The target is a carrier domain-containing protein from Halieaceae.

Target sequence: MADYQSCLAFLCELLQKYNRKRVMINENTGLVTDLGLSSLEVMEVIEQIEDHYDISIPLNILPDVNTVADLARKIRDINS

Starting nanobody, numbered sequentially along the chain: EVQLVESGGGLVQAGGSLRLSCVASGIIDNDDLMAWYRQPPGNERDWVATIIGDDTFYADSVKGRFTVSRDNAKNTLYLQMNSLEPEDTATYYCWDLRDQIWGQGTLVTVSS

Computed backbone of the complex, before any changes:
């Protein structure tokens, strides 16, 4: 089971692997706009989330996800 | 700033084919994720197809009938649509993950 805070904590830890720009990673951090993730890196992050929570993340949601908070909410909603 | 412009939509009878084009005004990287979405009249936007590098992915409803491809030299994304059905009627949108931008859409109407 995943609530918002646990999803947020997991995401912030996961995204540190991609934090080349040494920005503060919090719920307002943009995956592309702030962290500068490439398309491949976004897909890698999604795969790791899917493996961690044993879920499938539909591609419909990609245009709706900009920040860590956006992604955390989608994970929570899928697990609810 | 990058802009995406779709074209190629129109009226076609069931069983027909169309090829949609999406021209980017900026440089497209082969590693950028680009995708087609569609919005049927009165319905939510649905995912159709995605291309990243040489890998392509399709929604179940279009698999085997639609083909997404990219010509990086022309900064153009294509959607070849075969065996069209009335249920394929929608406005088709091009979307790009790197710049997080949408095209204006091109209308495809499939008549029975």
């Amino acid at each position: 089971m995943a609530d918002y805070q646990s999803c947020l904590a997991f995401l912030c830890e996961l995204l540190q692997k991609y934090n080349r720009k040494r920005v503060m990673i919090n719920e307002n951090t943009g995956l592309v706009t702030d962290l500068g993730l490439s398309s491949l890196e976004v897909m890698e992050v999604i795969e790791q989330i899917e493996d961690h929570y044993d879920i499938s993340i539909p591609l419909n949601i990609l245009p709706d996800v900009n920040t860590v908070a956006d992604l955390a909410r989608k994970i929570r909603d899928i697990n609810s | 700033e990058v802009q995406l412009v779709e074209s190629g939509g129109g009226l076609v009878q069931a069983g027909g084919s169309l090829r949609l084009s999406c021209v980017a005004s900026g440089i497209i990287d082969n590693d950028d994720l680009m995708a087609w979405y569609r919005q049927p009249p009165g319905n939510e936007r649905d995912w159709v197809a995605t291309i990243i590098g040489d890998d392509t992915f399709y929604a179940d409803s279009v698999k085997g009938r639609f083909t997404v491809s990219r010509d990086n030299a022309k900064n153009t994304l294509y959607l070849q649509m075969n065996s069209l059905e009335p249920e394929d009627t929608a406005t088709y949108y091009c979307w790009d993950l790197r710049d997080q931008i949408w095209g204006q859409g091109t209308l495809v109407t499939v008549s029975s």

All structures and binding effects described here are computed predictions, and none is an experimental measurement.

## Mutant 1

With I52M and R98P, predicted affinity increases. In the binder's CDR2, Ile52 rests against the target's Ser39 and Leu40; methionine keeps these contacts and also reaches Met43. In CDR3, Pro98 only grazes the target's Val32 and Ser39, as arginine did. The longer, flexible side chain at 52 plausibly covers more nonpolar surface, although neither replacement is tested alone. This mutant becomes the working design.

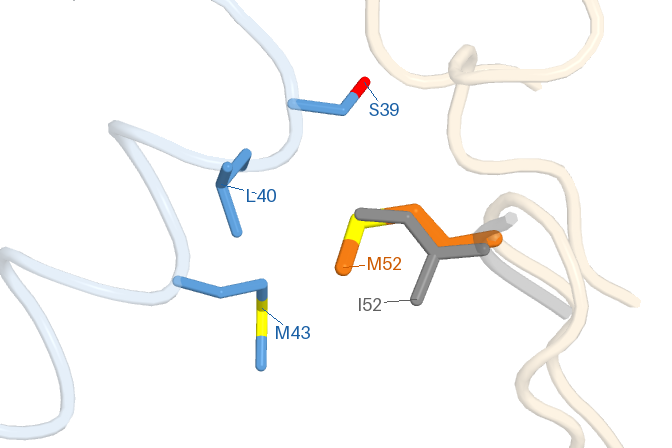
I52M beside Ser39, Leu40 and Met43, with the old side chain gray, the new one orange and the target's residues blue. Only one of the repeated predictions is pictured each time, with dashes for its possible hydrogen bonds; the text follows the consensus of the predictions, so the two can differ.

## Mutant 2

D32Y and L97W give what is expected to be a much weaker binder. The binder's Leu97 lies against the target's Ser39 and Val42. Tryptophan adds the target's Leu31 and Val32 and a hydrogen bond to the Leu37 backbone, while Tyr32 in CDR1 remains peripheral. However, framework Trp47 loses its backbone hydrogen bond to the target's Asn60, suggesting that the added bulk shifts the binder.

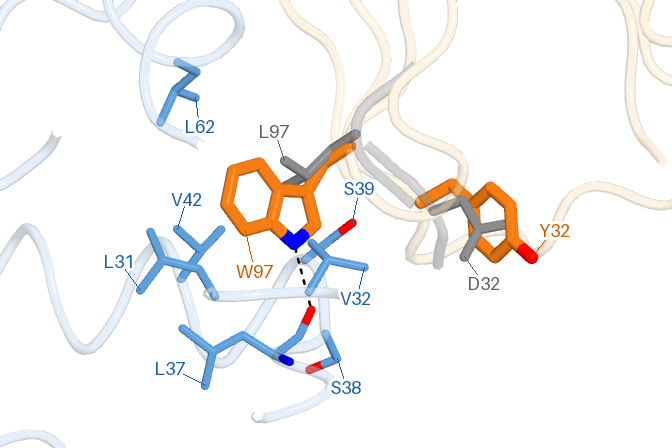
L97W and D32Y with target residues including Val32, Leu37, Ser39 and Val42.

## Mutant 3

Combining D32N, L33F, T50S and L97W decreases predicted affinity. The binder's Phe33 adds the target's Leu59 to leucine's contacts with Ser39, Met43 and Leu62, and Trp97 hydrogen-bonds to the target's Leu37, Ser38 and Ser39. Asn32 and Ser50 stay marginal. Other contacts appear too, but the binder's Met52 loses the target's Leu40. The larger contact network does not explain the decline.

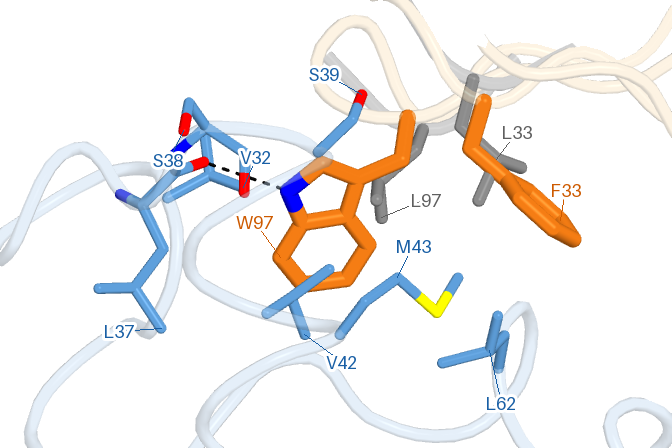
L97W and L33F with target residues including Ser39, Val42, Met43 and Leu62.

## Mutant 4

For D31A, D32L, T50V and W95R, predicted affinity decreases sharply, and no reliable complex emerges. The binder's original residues at 31, 32 and 50 hardly meet the target, whereas Trp95 in CDR3 lies against its Leu62 and Pro63. Exchanging a broad aromatic ring for a charged side chain at this nonpolar patch is a likely cause.

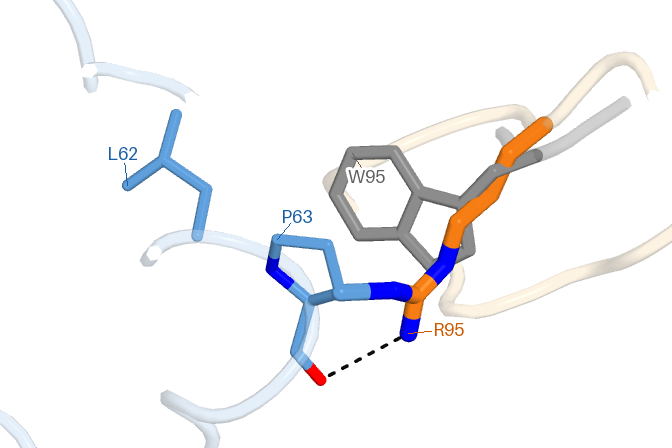
W95R beside the target's Leu62 and Pro63.

## Mutant 5

The mutant carrying L97F and P98I is expected to bind far more weakly. The binder's Phe97 adds the target's Val32 to leucine's contacts, Ile98 skims the surface around Ser38, and the binder's Asp32 gains a hydrogen bond to Ser39. As in mutant 2, a ring at 97 accompanies loss of the bond from Trp47 to the target's Asn60, so local gains may cost fit elsewhere.

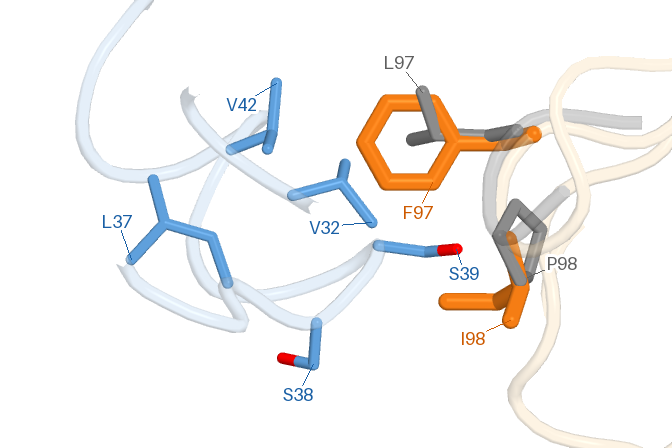
L97F and P98I with the target's Val32, Leu37, Ser38, Ser39 and Val42.

## Mutant 6

W95M with Q100W brings a large decrease in predicted affinity, and the binder cannot be placed with confidence. Methionine preserves nonpolar character at 95 but lacks the flat face that tryptophan offers the target's Leu62 and Pro63. Bulk at CDR3 position 100, where glutamine brushes the target's Val32, Thr33, Val65 and Asn66, could also interfere.

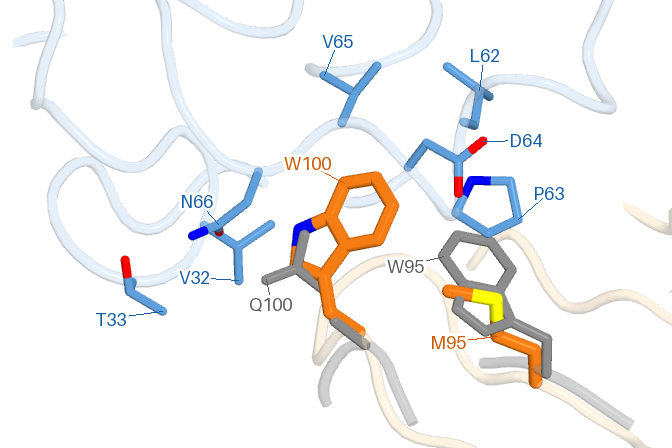
Q100W and W95M with target residues including Val32, Leu62, Pro63 and Asn66.

## Mutant 7

After D31E and L33I, predicted affinity decreases steeply. The binder's Glu31 stays peripheral, and Ile33 retains leucine's target partners, Ser39, Met43 and Leu62. The framework changes more: Tyr37 moves its hydrogen bond from the backbone of the target's Leu59 to that of Asn60, and Trp47 loses its Leu59 contact and its Asn60 bond. Isoleucine's branch near the backbone may alter how the binder sits.

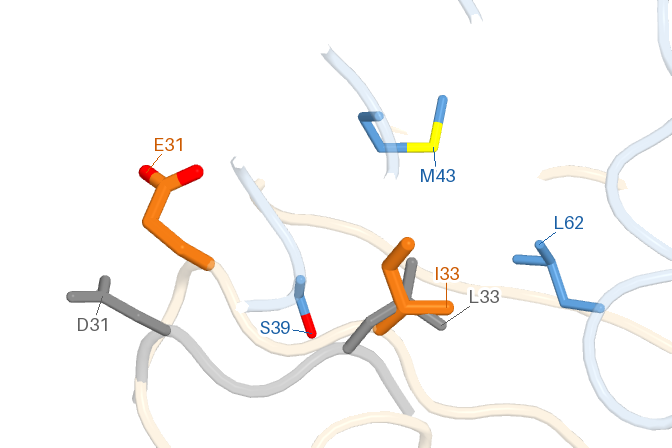
L33I and D31E with the target's Ser39, Met43 and Leu62.

## Mutant 8

W95V and Q100Y yield a much weaker predicted binder, with no dependable binding geometry. Valine is probably too small to cover the target's Leu62 and Pro63. Different substitutes for the binder's Trp95 now share this result, which points to a need for its ring, although tyrosine at 100 may contribute.

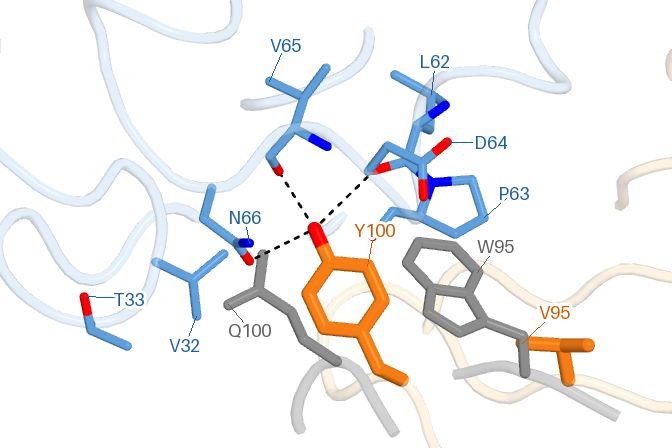
Q100Y and W95V with target residues including Leu62, Pro63, Val65 and Asn66.

## Mutant 9

Predicted affinity decreases greatly with D31T, M52Y, L97M and P98I. The binder's Thr31 gains a backbone hydrogen bond to the target's Ser39, Met97 reaches Leu62, and Ile98 meets Ser38. Yet Tyr52 keeps only Met43, giving up Ser39 and Leu40, perhaps because a rigid ring cannot follow this surface. The binder's Leu33 also loses Leu62, and Trp47 its bond to Asn60.

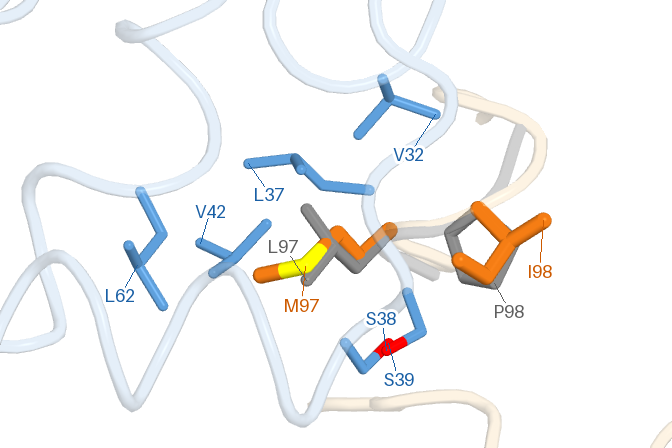
L97M and P98I with target residues including Ser38, Ser39, Val42 and Leu62.

## Mutant 10

D32S, L33T, M52I and L97H together are expected to make a far weaker binder, and its placement is uncertain. Threonine and histidine bring polarity to positions where the binder's leucines met the target's Val42, Met43 and Leu62, which plausibly undermines nonpolar packing. Position 52 also reverts to isoleucine, which did not reach Met43 in the starting design.

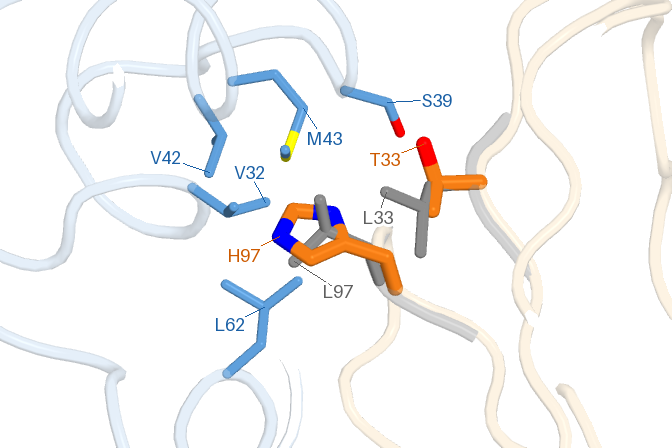
L33T and L97H, overlaid on the earlier design's pose, with the target's Val32, Ser39, Val42, Met43 and Leu62.

## Mutant 11

With D99R and Q100N, the mutant is expected to be a stronger binder. Where Gln100 made only glancing contact, the shorter asparagine hydrogen-bonds to the target's Asn66 and the Pro63 backbone. The binder's Leu33 loses the target's Leu62, and Leu97 loses Ser39. The new bonds may account for the gain, but the charge reversal at 99 could matter too, although neither residue there steadily touches the target. Both replacements enter the working design.

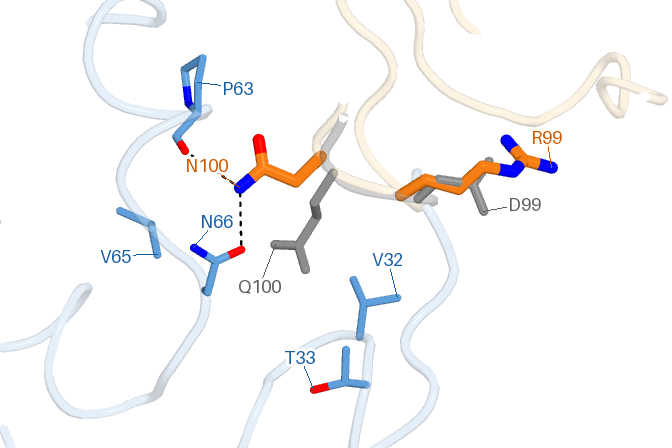
Q100N and D99R with target residues including Pro63, Val65 and Asn66.

## Mutant 12

D32E, L33F, P98E and N100Q increase predicted affinity. Unlike proline, the binder's Glu98 settles against the target's Ser38 and Ser39 and hydrogen-bonds to both the side chain and backbone of Ser39; a carboxylate is well suited to accept such bonds. Phe33 regains the target's Leu62, while Glu32 stays peripheral. Gln100 gives up asparagine's hydrogen bonds, so they are dispensable in this combination. This mutant becomes the working design.

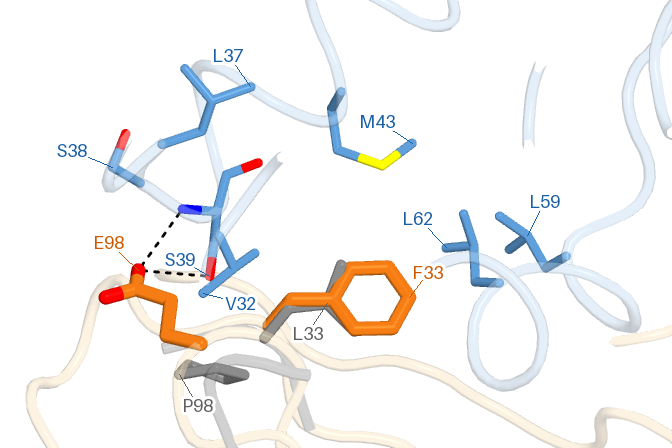
L33F and P98E with target residues including Ser38, Ser39, Met43 and Leu62.

## Mutant 13

Introducing T50W and L97F decreases predicted affinity drastically and leaves no convincing complex. In the working design, the binder's Thr50 in CDR2 just reaches the target's Leu59, and Leu97 rests on Val42. Large rings at either site may crowd the interface.

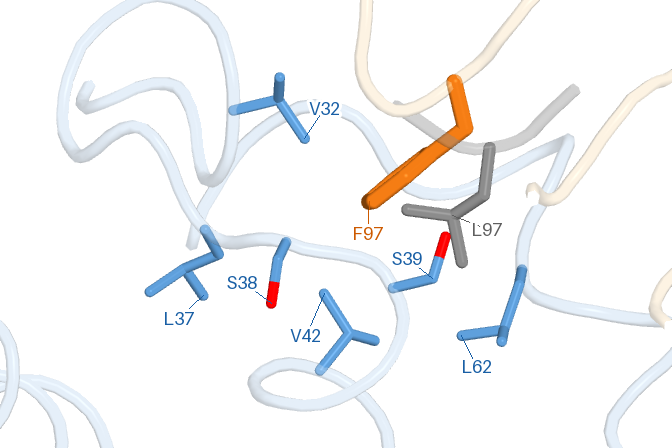
L97F with target residues including Val32, Ser39, Val42 and Leu62.

## Mutant 14

A much weaker binder is predicted for D31E, F33Y, T50N and E98D. The binder's Tyr33 keeps phenylalanine's contacts, Glu31 and Asn50 remain marginal, and Gln100 moves against the target's Val32. Asp98 preserves the hydrogen bonds to the target's Ser39 but loses Ser38. Shorter reach at 98 or a hydroxyl near the target's Met43 and Leu62 might be costly, but these small contact changes hardly explain so large a decline.

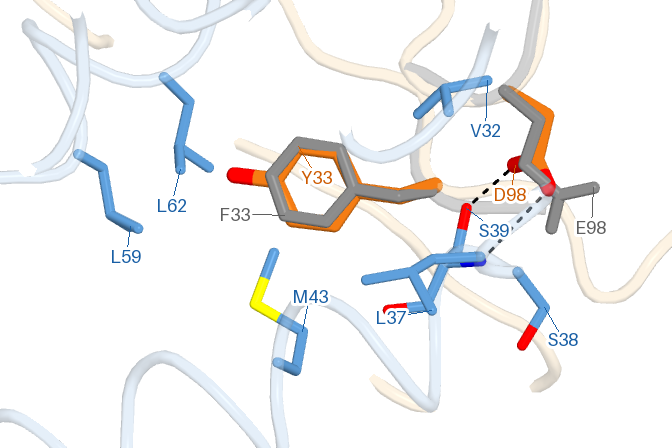
F33Y and E98D with target residues including Ser38, Ser39, Met43 and Leu62.

## Mutant 15

With D31F and L97I, predicted affinity decreases markedly, and the docking is unreliable. Isoleucine matches leucine in size, so any penalty against the target's Val42 would probably reflect shape. Alternatively, the binder's Asp31, which scarcely contacts the target's Ser39, may help organize CDR1.

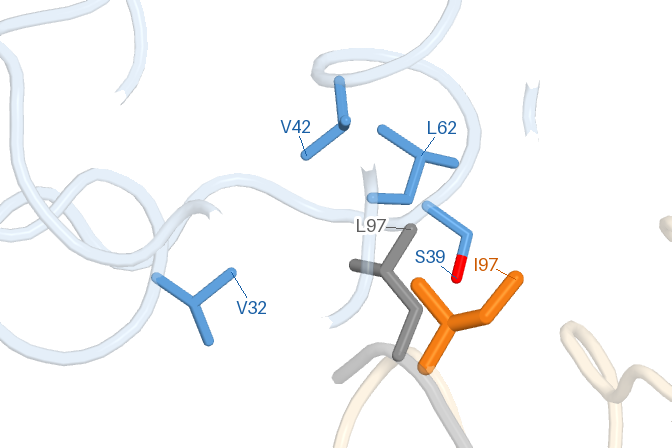
L97I, overlaid on the earlier design's pose, with the target's Val32, Ser39, Val42 and Leu62.

## Mutant 16

F33I and E98S are expected to weaken binding greatly, with no trustworthy arrangement of the complex. The binder loses both the ring that covered the target's Met43 and Leu62 and the carboxylate that engaged Ser39. Serine is probably too short to stand in for glutamate, and isoleucine at 33 also accompanied the decline in mutant 7.

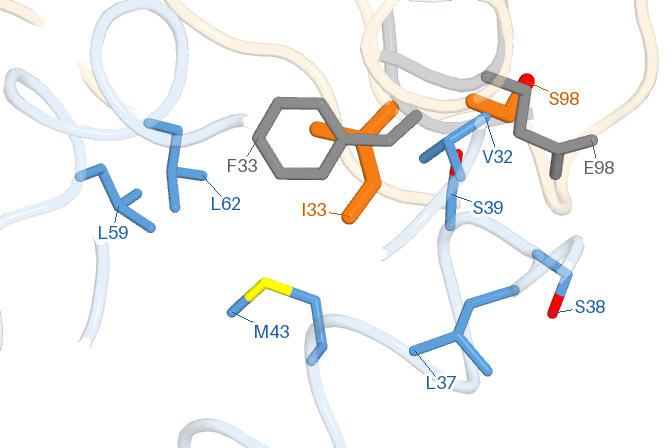
E98S and F33I with target residues including Ser38, Ser39, Met43 and Leu62.

## What the target favors

The best design is mutant 12, which carries D32E, L33F, I52M, R98E and D99R relative to the start. Its interface is modelled with confidence, and its predicted affinity is far higher than that of the starting nanobody.

Final sequence: EVQLVESGGGLVQAGGSLRLSCVASGIIDNDEFMAWYRQPPGNERDWVATIMGDDTFYADSVKGRFTVSRDNAKNTLYLQMNSLEPEDTATYYCWDLERQIWGQGTLVTVSS

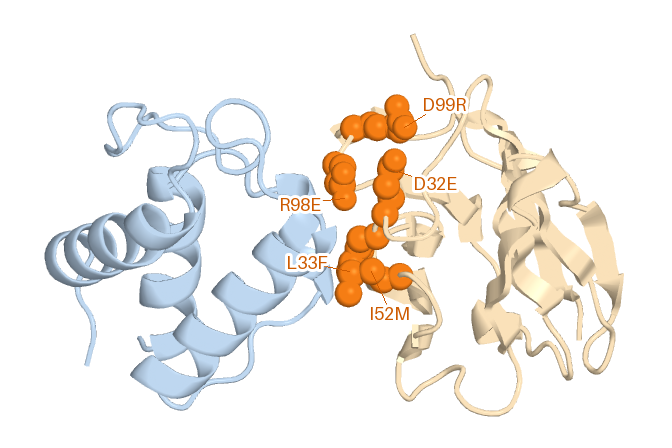
The whole final complex, with the target pale blue, the binder pale orange and side chains that differ from the start as orange spheres.

The predictions favor a largely nonpolar binding face with well-placed hydrogen bonds. The binder's Trp95 provides a broad ring against the target's Leu62 and Pro63. Framework residues support it: Trp102 meets Pro63, Trp47 meets Leu59 and Asn60, and Tyr37 contacts Asn60 and Pro63 while hydrogen-bonding to the Leu59 backbone.

Around the target's Ser39, the preferred binder residues are flexible Met52 across Leu40 and Met43, Leu97 against Val42, and Phe33 against Met43 and Leu62, with its backbone bonded to Ser39. Glu98 supplies a long-reaching hydrogen-bond acceptor for that same serine. Position 100 accommodates an amide, either asparagine or glutamine.

The predictions disfavor replacing Trp95 or Leu97, putting isoleucine, threonine or tyrosine at 33, and placing rings at 52 or 100. Every mutant altering Asp31 or Thr50 also fares worse, despite their slight contact with the target. Because replacements always come in groups, these preferences are inferences, and additional contacts alone do not assure higher predicted affinity.